Side chains at the interface of a minibinder and a bacterial STAS domain

Our target is a bacterial STAS domain-containing protein, or possibly one domain of it. The binding site is a mostly helical surface, where hydrophobic and aromatic side chains lie among several arginines.

Here is the target sequence: MTAALTWEKQGETLALNGELDRDTLLSFWNARQQQMSAVQTVDVSGLSHVDSAGLAMLVRLRGERPEAPFVLSGVSANLQMLMSLYGVEFEFSQNA

And here is the starting minibinder, 64 residues long: SREEEYREQIRKILAAPIAPDLTKDIAKELLRIAENILSDPSISKQLRSDAESVRFFIIMLINE

The two are predicted to dock like this:
């Protein structure tokens, strides 16, 4: 049994939980058209691990929805470092 | 350096318009780039992991 990616949609927030990596992302990727409908925030605070495949998924989700952009919330230091390493920028909420 | 060149190549893969209008020529070139990075035994563990992950994502998009 491996860790899984799960998600939960509450209003306009989609929360991702568990691991988002090359071994786990396919189930969400296949469901993304339904799950991203009307989403304004993707909450990544529940992710214990993100690799570059997960980052690629997030980038492509944004690119697929240019008229309905979403922000990231709960970005971990590790994810922020990965985004900085590859020059990826998202609009996100930062704690003040 | 060679590692910096590889990271720039990965940046280009991440920026590519892969998801909705993927063409086979673009996908093959991106896949070749990732596989070239992976063929280098001297790359760091982090760079190998990144290249493997990007390669997987490209293959997933091709098979969609």
């Amino acid at each position: 049994m491996t860790a899984a990616l799960t998600w939960e949609k509450q209003g306009e927030t989609l929360a991702l939980n568990g691991e988002l990596d090359r071994d786990t992302l396919l189930s969400f990727w296949n469901a993304r058209q339904q799950q991203m409908s009307a989403v304004q925030t993707v909450d990544v605070s529940g992710l214990s691990h993100v690799d570059s495949a997960g980052l690629a998924m997030l980038v492509r989700l944004r690119g697929e929805r240019p008229e309905a952009p979403f922000v990231l919330s709960g970005v971990s230091a590790n994810l922020q470092m990965l985004m900085s390493l590859y020059g990826v920028e998202f609009e996100f909420s930062q704690n003040a | 350096s060679r590692e910096e060149e590889y990271r720039e190549q990965i940046r280009k893969i991440l920026a590519a318009p892969i998801a909705p209008d993927l063409t086979k020529d673009i996908a093959k070139e991106l896949l070749r780039i990732a596989e070239n990075i992976l063929s280098d035994p001297s790359i760091s563990k982090q760079l190998r992991s990144d290249a493997e992950s990007v390669r997987f994502f490209i293959i997933m998009l091709i098979n969609e």

Nothing here is measured: the structures are predicted, and every change in binding is a computational model's judgment of those predictions.

The binder's first helix lies against target Leu85 and Tyr86, while its third runs past target Ser52 and Arg22 toward Trp29. Each round edits the best design so far, which we call the reference, and is compared with it.

Round one pairs Arg11Ile with Phe57Val. Binder Arg11, in the first helix, rests on target Tyr86 and hydrogen-bonds to the Leu85 backbone. Binder Phe57, in the third, sits among target Trp29, Ala56, Met57 and Arg60. The variant is far inferior by the score, and the model cannot place it reliably. Shortening both side chains probably removes important support, though we cannot divide the blame.

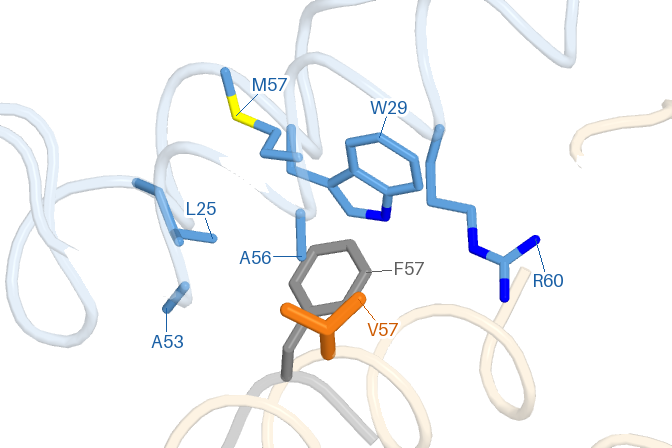
Phe57Val, with the old side chain gray, the new one orange, and target Trp29, Ala56, Met57 and Arg60 blue. These views use one predicted model apiece and draw its polar contacts as dashes; the text counts only contacts that most of the models share.

Round two makes Phe56Trp and Phe57Gln, changing the ring that lies on target Arg22 and its neighbor beside target Trp29. By the score, this too is far inferior, with no dependable binding arrangement. A polar amide may suit that greasy patch poorly, but the bulkier tryptophan could also contribute.

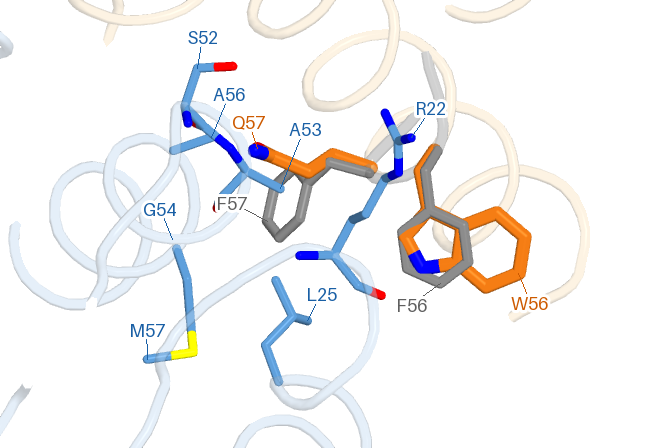
Phe56Trp and Phe57Gln, overlaid on the earlier design's pose, near target Arg22, Leu25, Ala56 and Met57.

Round three is Ser53Gly, in the third helix. The serine hydrogen-bonds to target Asp51 and presses against Ser52 and Ala53. The result is far superior by the score and becomes the reference. Glycine only grazes target Arg22, Ser52 and Ala53, while binder Ile18 gains contact with target Arg60. Why would giving up a hydrogen bond help? Perhaps space is tight here, and having no side chain lets the surrounding surfaces fit better.

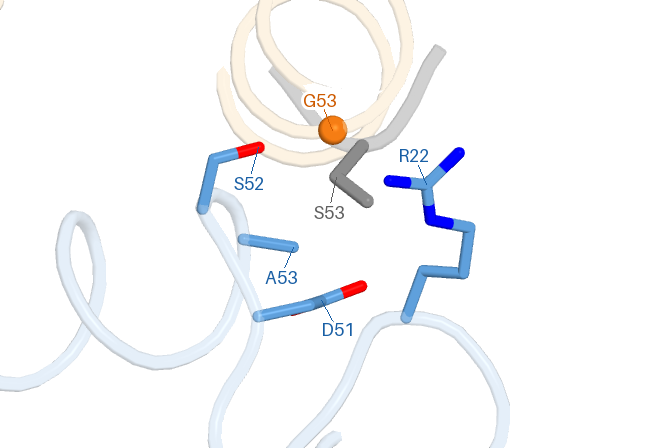
Ser53Gly beside target Arg22, Asp51, Ser52 and Ala53.

In round four, Ile10Thr changes a first-helix residue that leans on target Tyr86. The score rates it far inferior. Threonine still reaches the tyrosine, so the likely difference is the quality of the contact: a smaller, more polar side chain covers an aromatic ring less well. Binder Ile18 also leaves target Arg60, although the backbone of binder Pro17 gains a hydrogen bond there.

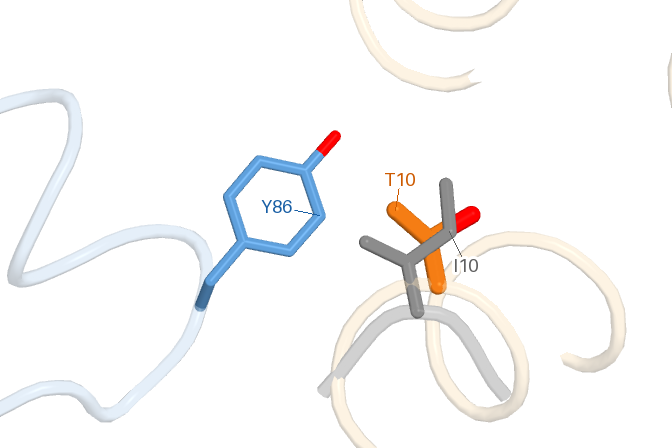
Ile10Thr next to target Tyr86.

Round five tries Arg11Leu, replacing the arginine that touches target Tyr86 and bonds to the Leu85 backbone. This is inferior by the score. Leucine keeps the tyrosine contact but cannot make the hydrogen bond, which suggests that arginine's polar tip matters alongside its hydrocarbon stem.

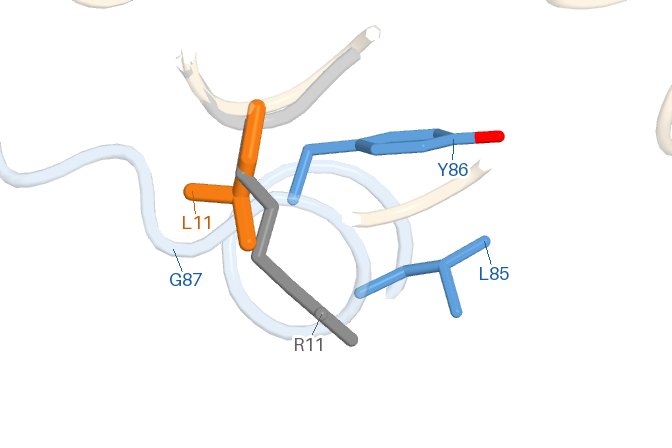
Arg11Leu with target Leu85, Tyr86 and Gly87.

Round six combines Phe57Leu and Glu64Phe. In the reference, Phe57 touches target Leu25, Trp29, Ala56, Met57 and Arg60. The binder's terminal Glu64 hydrogen-bonds to target Trp29 and forms a salt bridge with Arg32. The pair proves far inferior by the score. Leucine reaches only target Ala56 and Met57, and the new phenylalanine finds no lasting partner. Lost packing and lost charge pairing are both plausible causes.

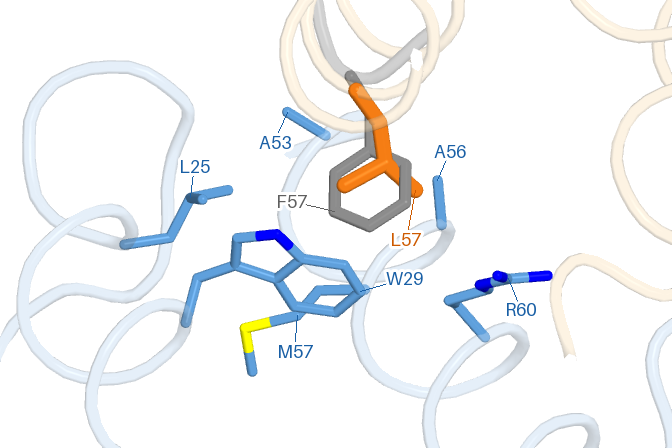
Phe57Leu among target Leu25, Trp29, Ala56, Met57 and Arg60.

Round seven brings Glu52Asp and Gly53Asn to the third helix, where the glutamate pairs with target Arg22 and the glycine skims the surface. By the score, the variant is inferior. Yet aspartate keeps the salt bridge, and asparagine hydrogen-bonds to target Arg22, Asp51 and Ser52. As with serine, these bonds may not repay the cost of fitting a polar group here, though the shortened acid could share responsibility.

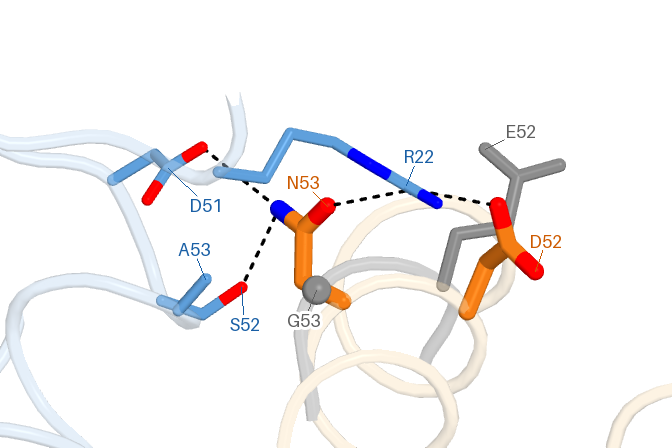
Glu52Asp and Gly53Asn facing target Arg22, Asp51, Ser52 and Ala53.

Round eight is Ser49Glu. This third-helix serine hydrogen-bonds to target Arg22 through both backbone and side chain. The score is essentially unchanged, and the reference stays. Glutamate keeps the backbone bond and makes a salt bridge, possibly an even trade because binder Glu52 already pairs with that arginine.

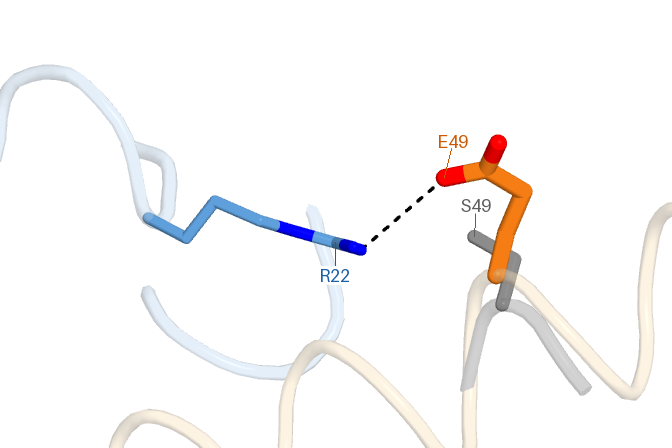
Ser49Glu beside target Arg22.

Round nine joins Ala27Leu with Met60Thr. Binder Ala27, in the second helix, has no consistent target contact, while Met60, in the third, lies across target Leu25, Leu26 and Trp29. This design is superior by the score, and both edits carry forward. The new leucine has no steady partner on the target either, and threonine touches only Leu26. Elsewhere, binder Pro17 engages target Val59 and Arg60 as binder Ile18 leaves that arginine. The binder may be settling differently, but neither edit can be credited alone.

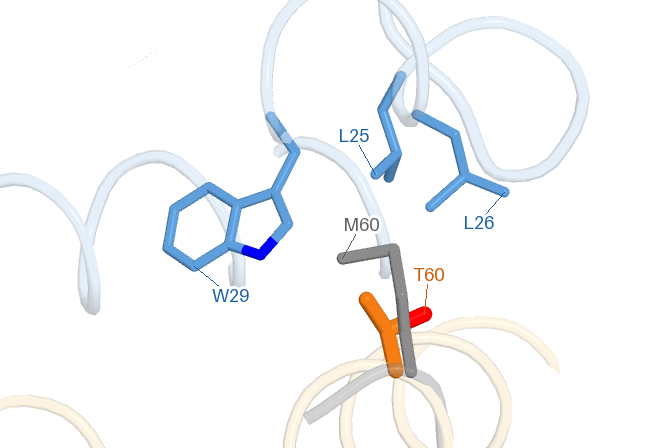
Met60Thr with target Leu25, Leu26 and Trp29.

In round ten, Phe57Trp enlarges the ring nestled among target Leu25, Trp29, Ala56, Met57 and Arg60. It comes out inferior by the score. Tryptophan touches the same residues, but binder Leu61 loses contact with target Arg60. Phenylalanine probably fills this space already, so extra bulk disturbs its neighbors.

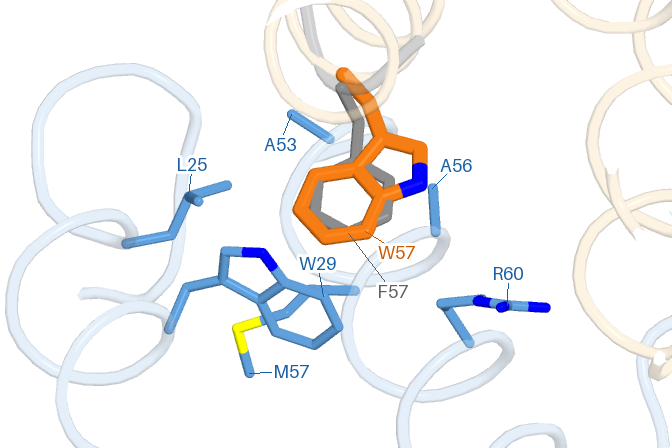
Phe57Trp surrounded by target Leu25, Trp29, Ala56, Met57 and Arg60.

Round eleven makes Leu14Phe and Ser49Thr. The first-helix leucine touches target Ala56 and Tyr86, and the serine bonds to target Arg22. The variant is about level by the score, so neither edit is kept. Phenylalanine additionally reaches target Ser52, Leu55 and Val88, while threonine retains only the backbone bond. The edits may offset each other, or each may matter little.

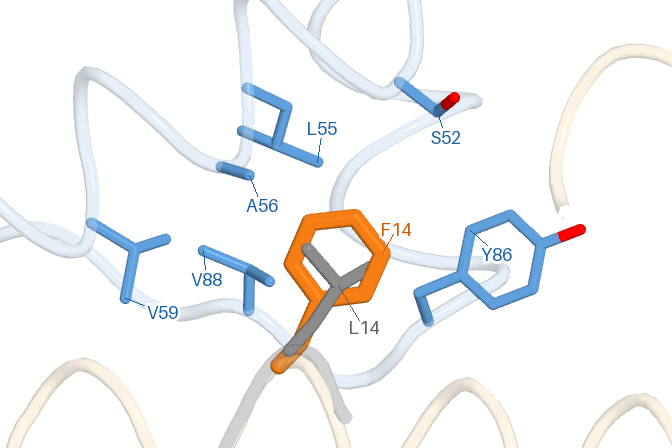
Leu14Phe near target Ser52, Leu55, Ala56, Tyr86 and Val88.

Round twelve is Pro17Trp, near the end of the first helix. Proline touches target Val59 and Arg60, and its backbone hydrogen-bonds to that arginine. The score finds little difference, and the reference stands. Tryptophan preserves the Arg60 interactions and exchanges target Val59 for Ala56, apparently without net benefit.

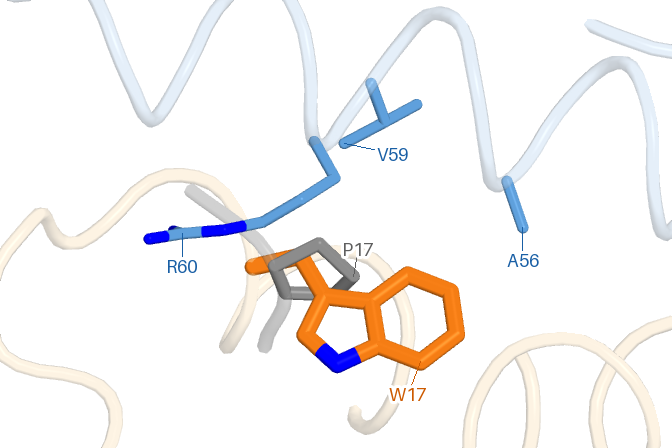
Pro17Trp with target Ala56, Val59 and Arg60.

Next door, round thirteen tries Ile18Trp, where isoleucine meets target Val59 and Arg62. This is comparable to the reference by the score and is not retained. Tryptophan lies against target Val59 and Arg60, and binder Pro20 reaches the target's Glu64, but binder Pro17 loses its contacts. The large ring seems simply to redistribute the packing.

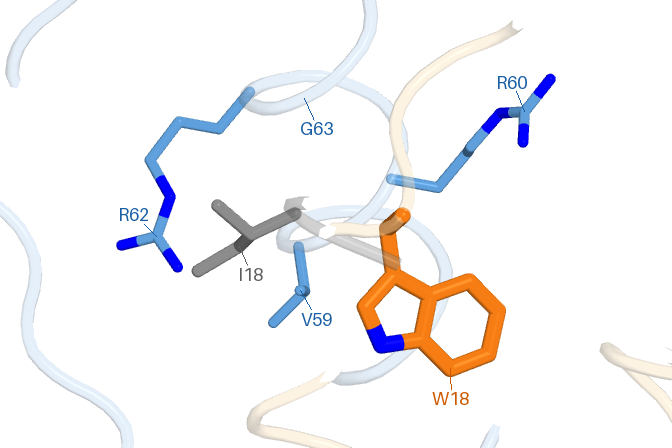
Ile18Trp alongside target Val59, Arg60, Arg62 and Gly63.

Round fourteen couples Arg7Asp with Leu61Met. Binder Arg7, in the first helix, covers target Leu85 and Tyr86 and hydrogen-bonds to the tyrosine. Binder Leu61, in the third, spans target Trp29 and Arg60. By the score, the combination is far inferior. Aspartate hardly reaches the tyrosine, and methionine keeps only the arginine. Contact with both target aromatics is reduced, and either loss could matter.

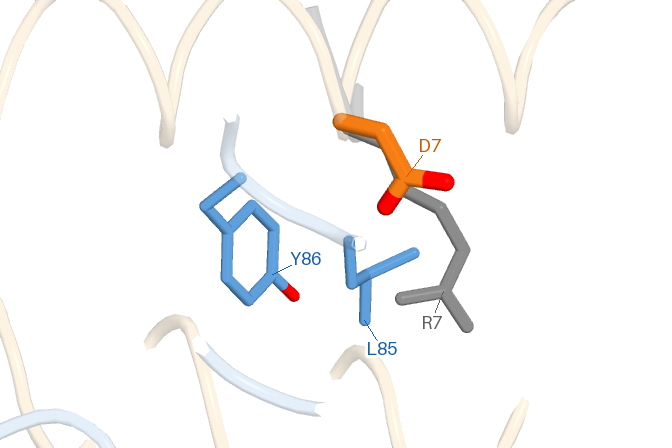
Arg7Asp beside target Leu85 and Tyr86.

Round fifteen puts Asp50Phe and Thr60Tyr into the third helix. The aspartate touches and hydrogen-bonds to target Tyr86, with a backbone bond to Ser52, while the threonine touches target Leu26. The outcome is far inferior by the score. Phenylalanine meets Tyr86 without those bonds, and the new tyrosine contacts target Leu26 and Trp29 and bonds to Asn30. The whole binder shifts, separating its Ile10 from target Tyr86 and breaking its Arg11 bond to target Leu85. The added bulk plausibly pushes it out of register.

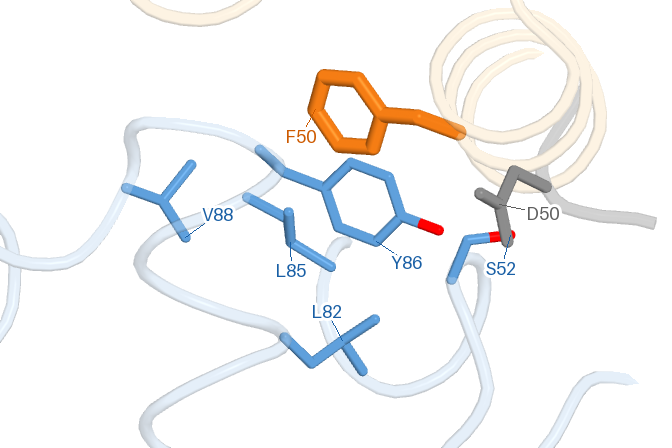
Asp50Phe with target Ser52, Leu82, Leu85, Tyr86 and Val88.

Round sixteen is Pro17Leu, replacing the proline that rests on target Val59 and Arg60. The score ranks it superior, and it becomes the reference. Leucine touches target Ala56 and keeps the backbone bond to Arg60. Tryptophan does both of those things without a gain, so contacts alone don't explain this. A medium-sized, helix-friendly side chain may simply fit best.

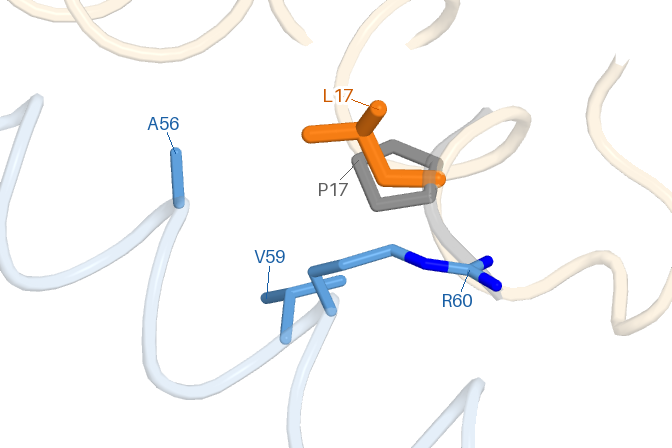
Pro17Leu near target Ala56, Val59 and Arg60.

In round seventeen, Ala19Tyr alters a loop residue whose backbone hydrogen-bonds to target Arg60. The two designs are roughly tied by the score, and alanine stays. Tyrosine makes the same bond and adds nothing, consistent with a position that works through its main chain.

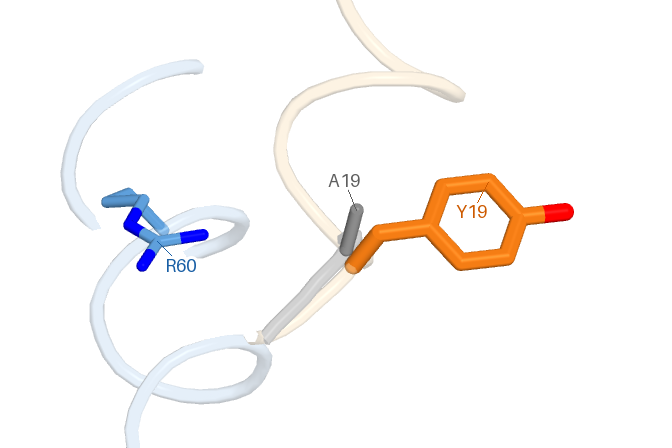
Ala19Tyr next to target Arg60.

Round eighteen pairs Asp50Glu with Leu61Phe. The aspartate bonds to target Ser52 and Tyr86, and the leucine lies on target Trp29 and Arg60. This variant is inferior by the score. Both new residues keep those partners, but binder Phe56 and Thr60 lose target Leu26, and binder Phe57 loses target Leu25. Although Thr60 picks up target Trp29, one or both larger side chains may be easing the helix away from the leucines.

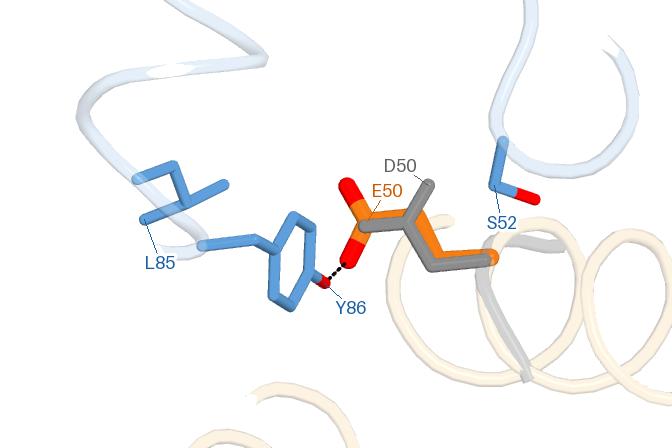
Asp50Glu facing target Ser52, Leu85 and Tyr86.

Round nineteen is Glu64Asp. The binder's glutamate bonds to target Trp29 and pairs with Arg32, near the like charge of the target's own Glu64. By the score it is about even, leaving the reference in place. Aspartate keeps the salt bridge and the nearby like charge but drops the hydrogen bond, while binder Thr60 gains contact with target Trp29. That bond appears dispensable, or is compensated.

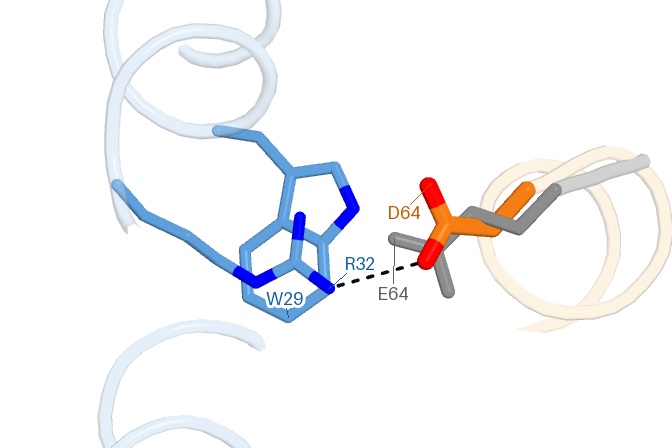
Binder Glu64Asp with target Trp29 and Arg32.

The best design overall is therefore the one from round sixteen, carrying Pro17Leu, Ala27Leu, Ser53Gly and Met60Thr. It is far superior to the start by the score, and its interface is predicted with confidence.

Its sequence is: SREEEYREQIRKILAALIAPDLTKDILKELLRIAENILSDPSISKQLRSDAEGVRFFIITLINE

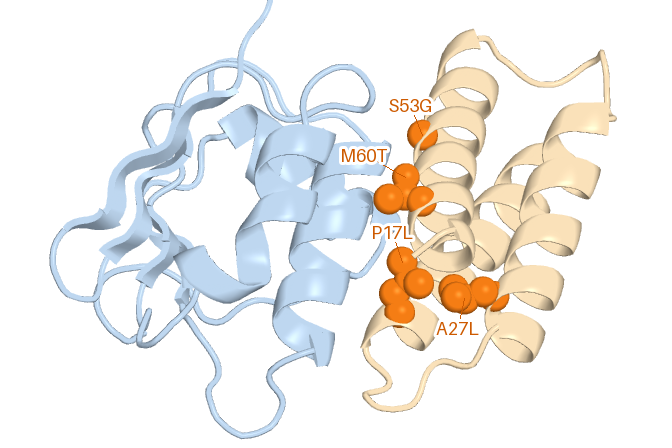
The final complex, with the target pale blue, the binder pale orange, and side chains that differ from the start as orange spheres.

So what does this target want? Around target Tyr86, the predictions favor hydrophobic cover combined with hydrogen bonds, supplied by binder Arg7, Ile10, Arg11, Leu14 and Asp50. Single edits support isoleucine at 10 and arginine at 11, while the case for Arg7 and Asp50 rests on paired edits. Beside target Trp29, they favor phenylalanine at binder position 57 and, less certainly, leucine at 61.

Between those patches, the predictions strongly prefer glycine at binder position 53. Toward the edges, they favor leucine at 17 and the combination of Leu27 with Thr60, with acids at 52 and 64 remaining opposite target Arg22 and Arg32. Binder positions 18, 19 and 49 tolerate the substitutions tried. For predicted binding, avoid a polar side chain at 53, thinner cover over the target's tyrosine, a different size at 57, and extra bulk where the third helix already fits closely.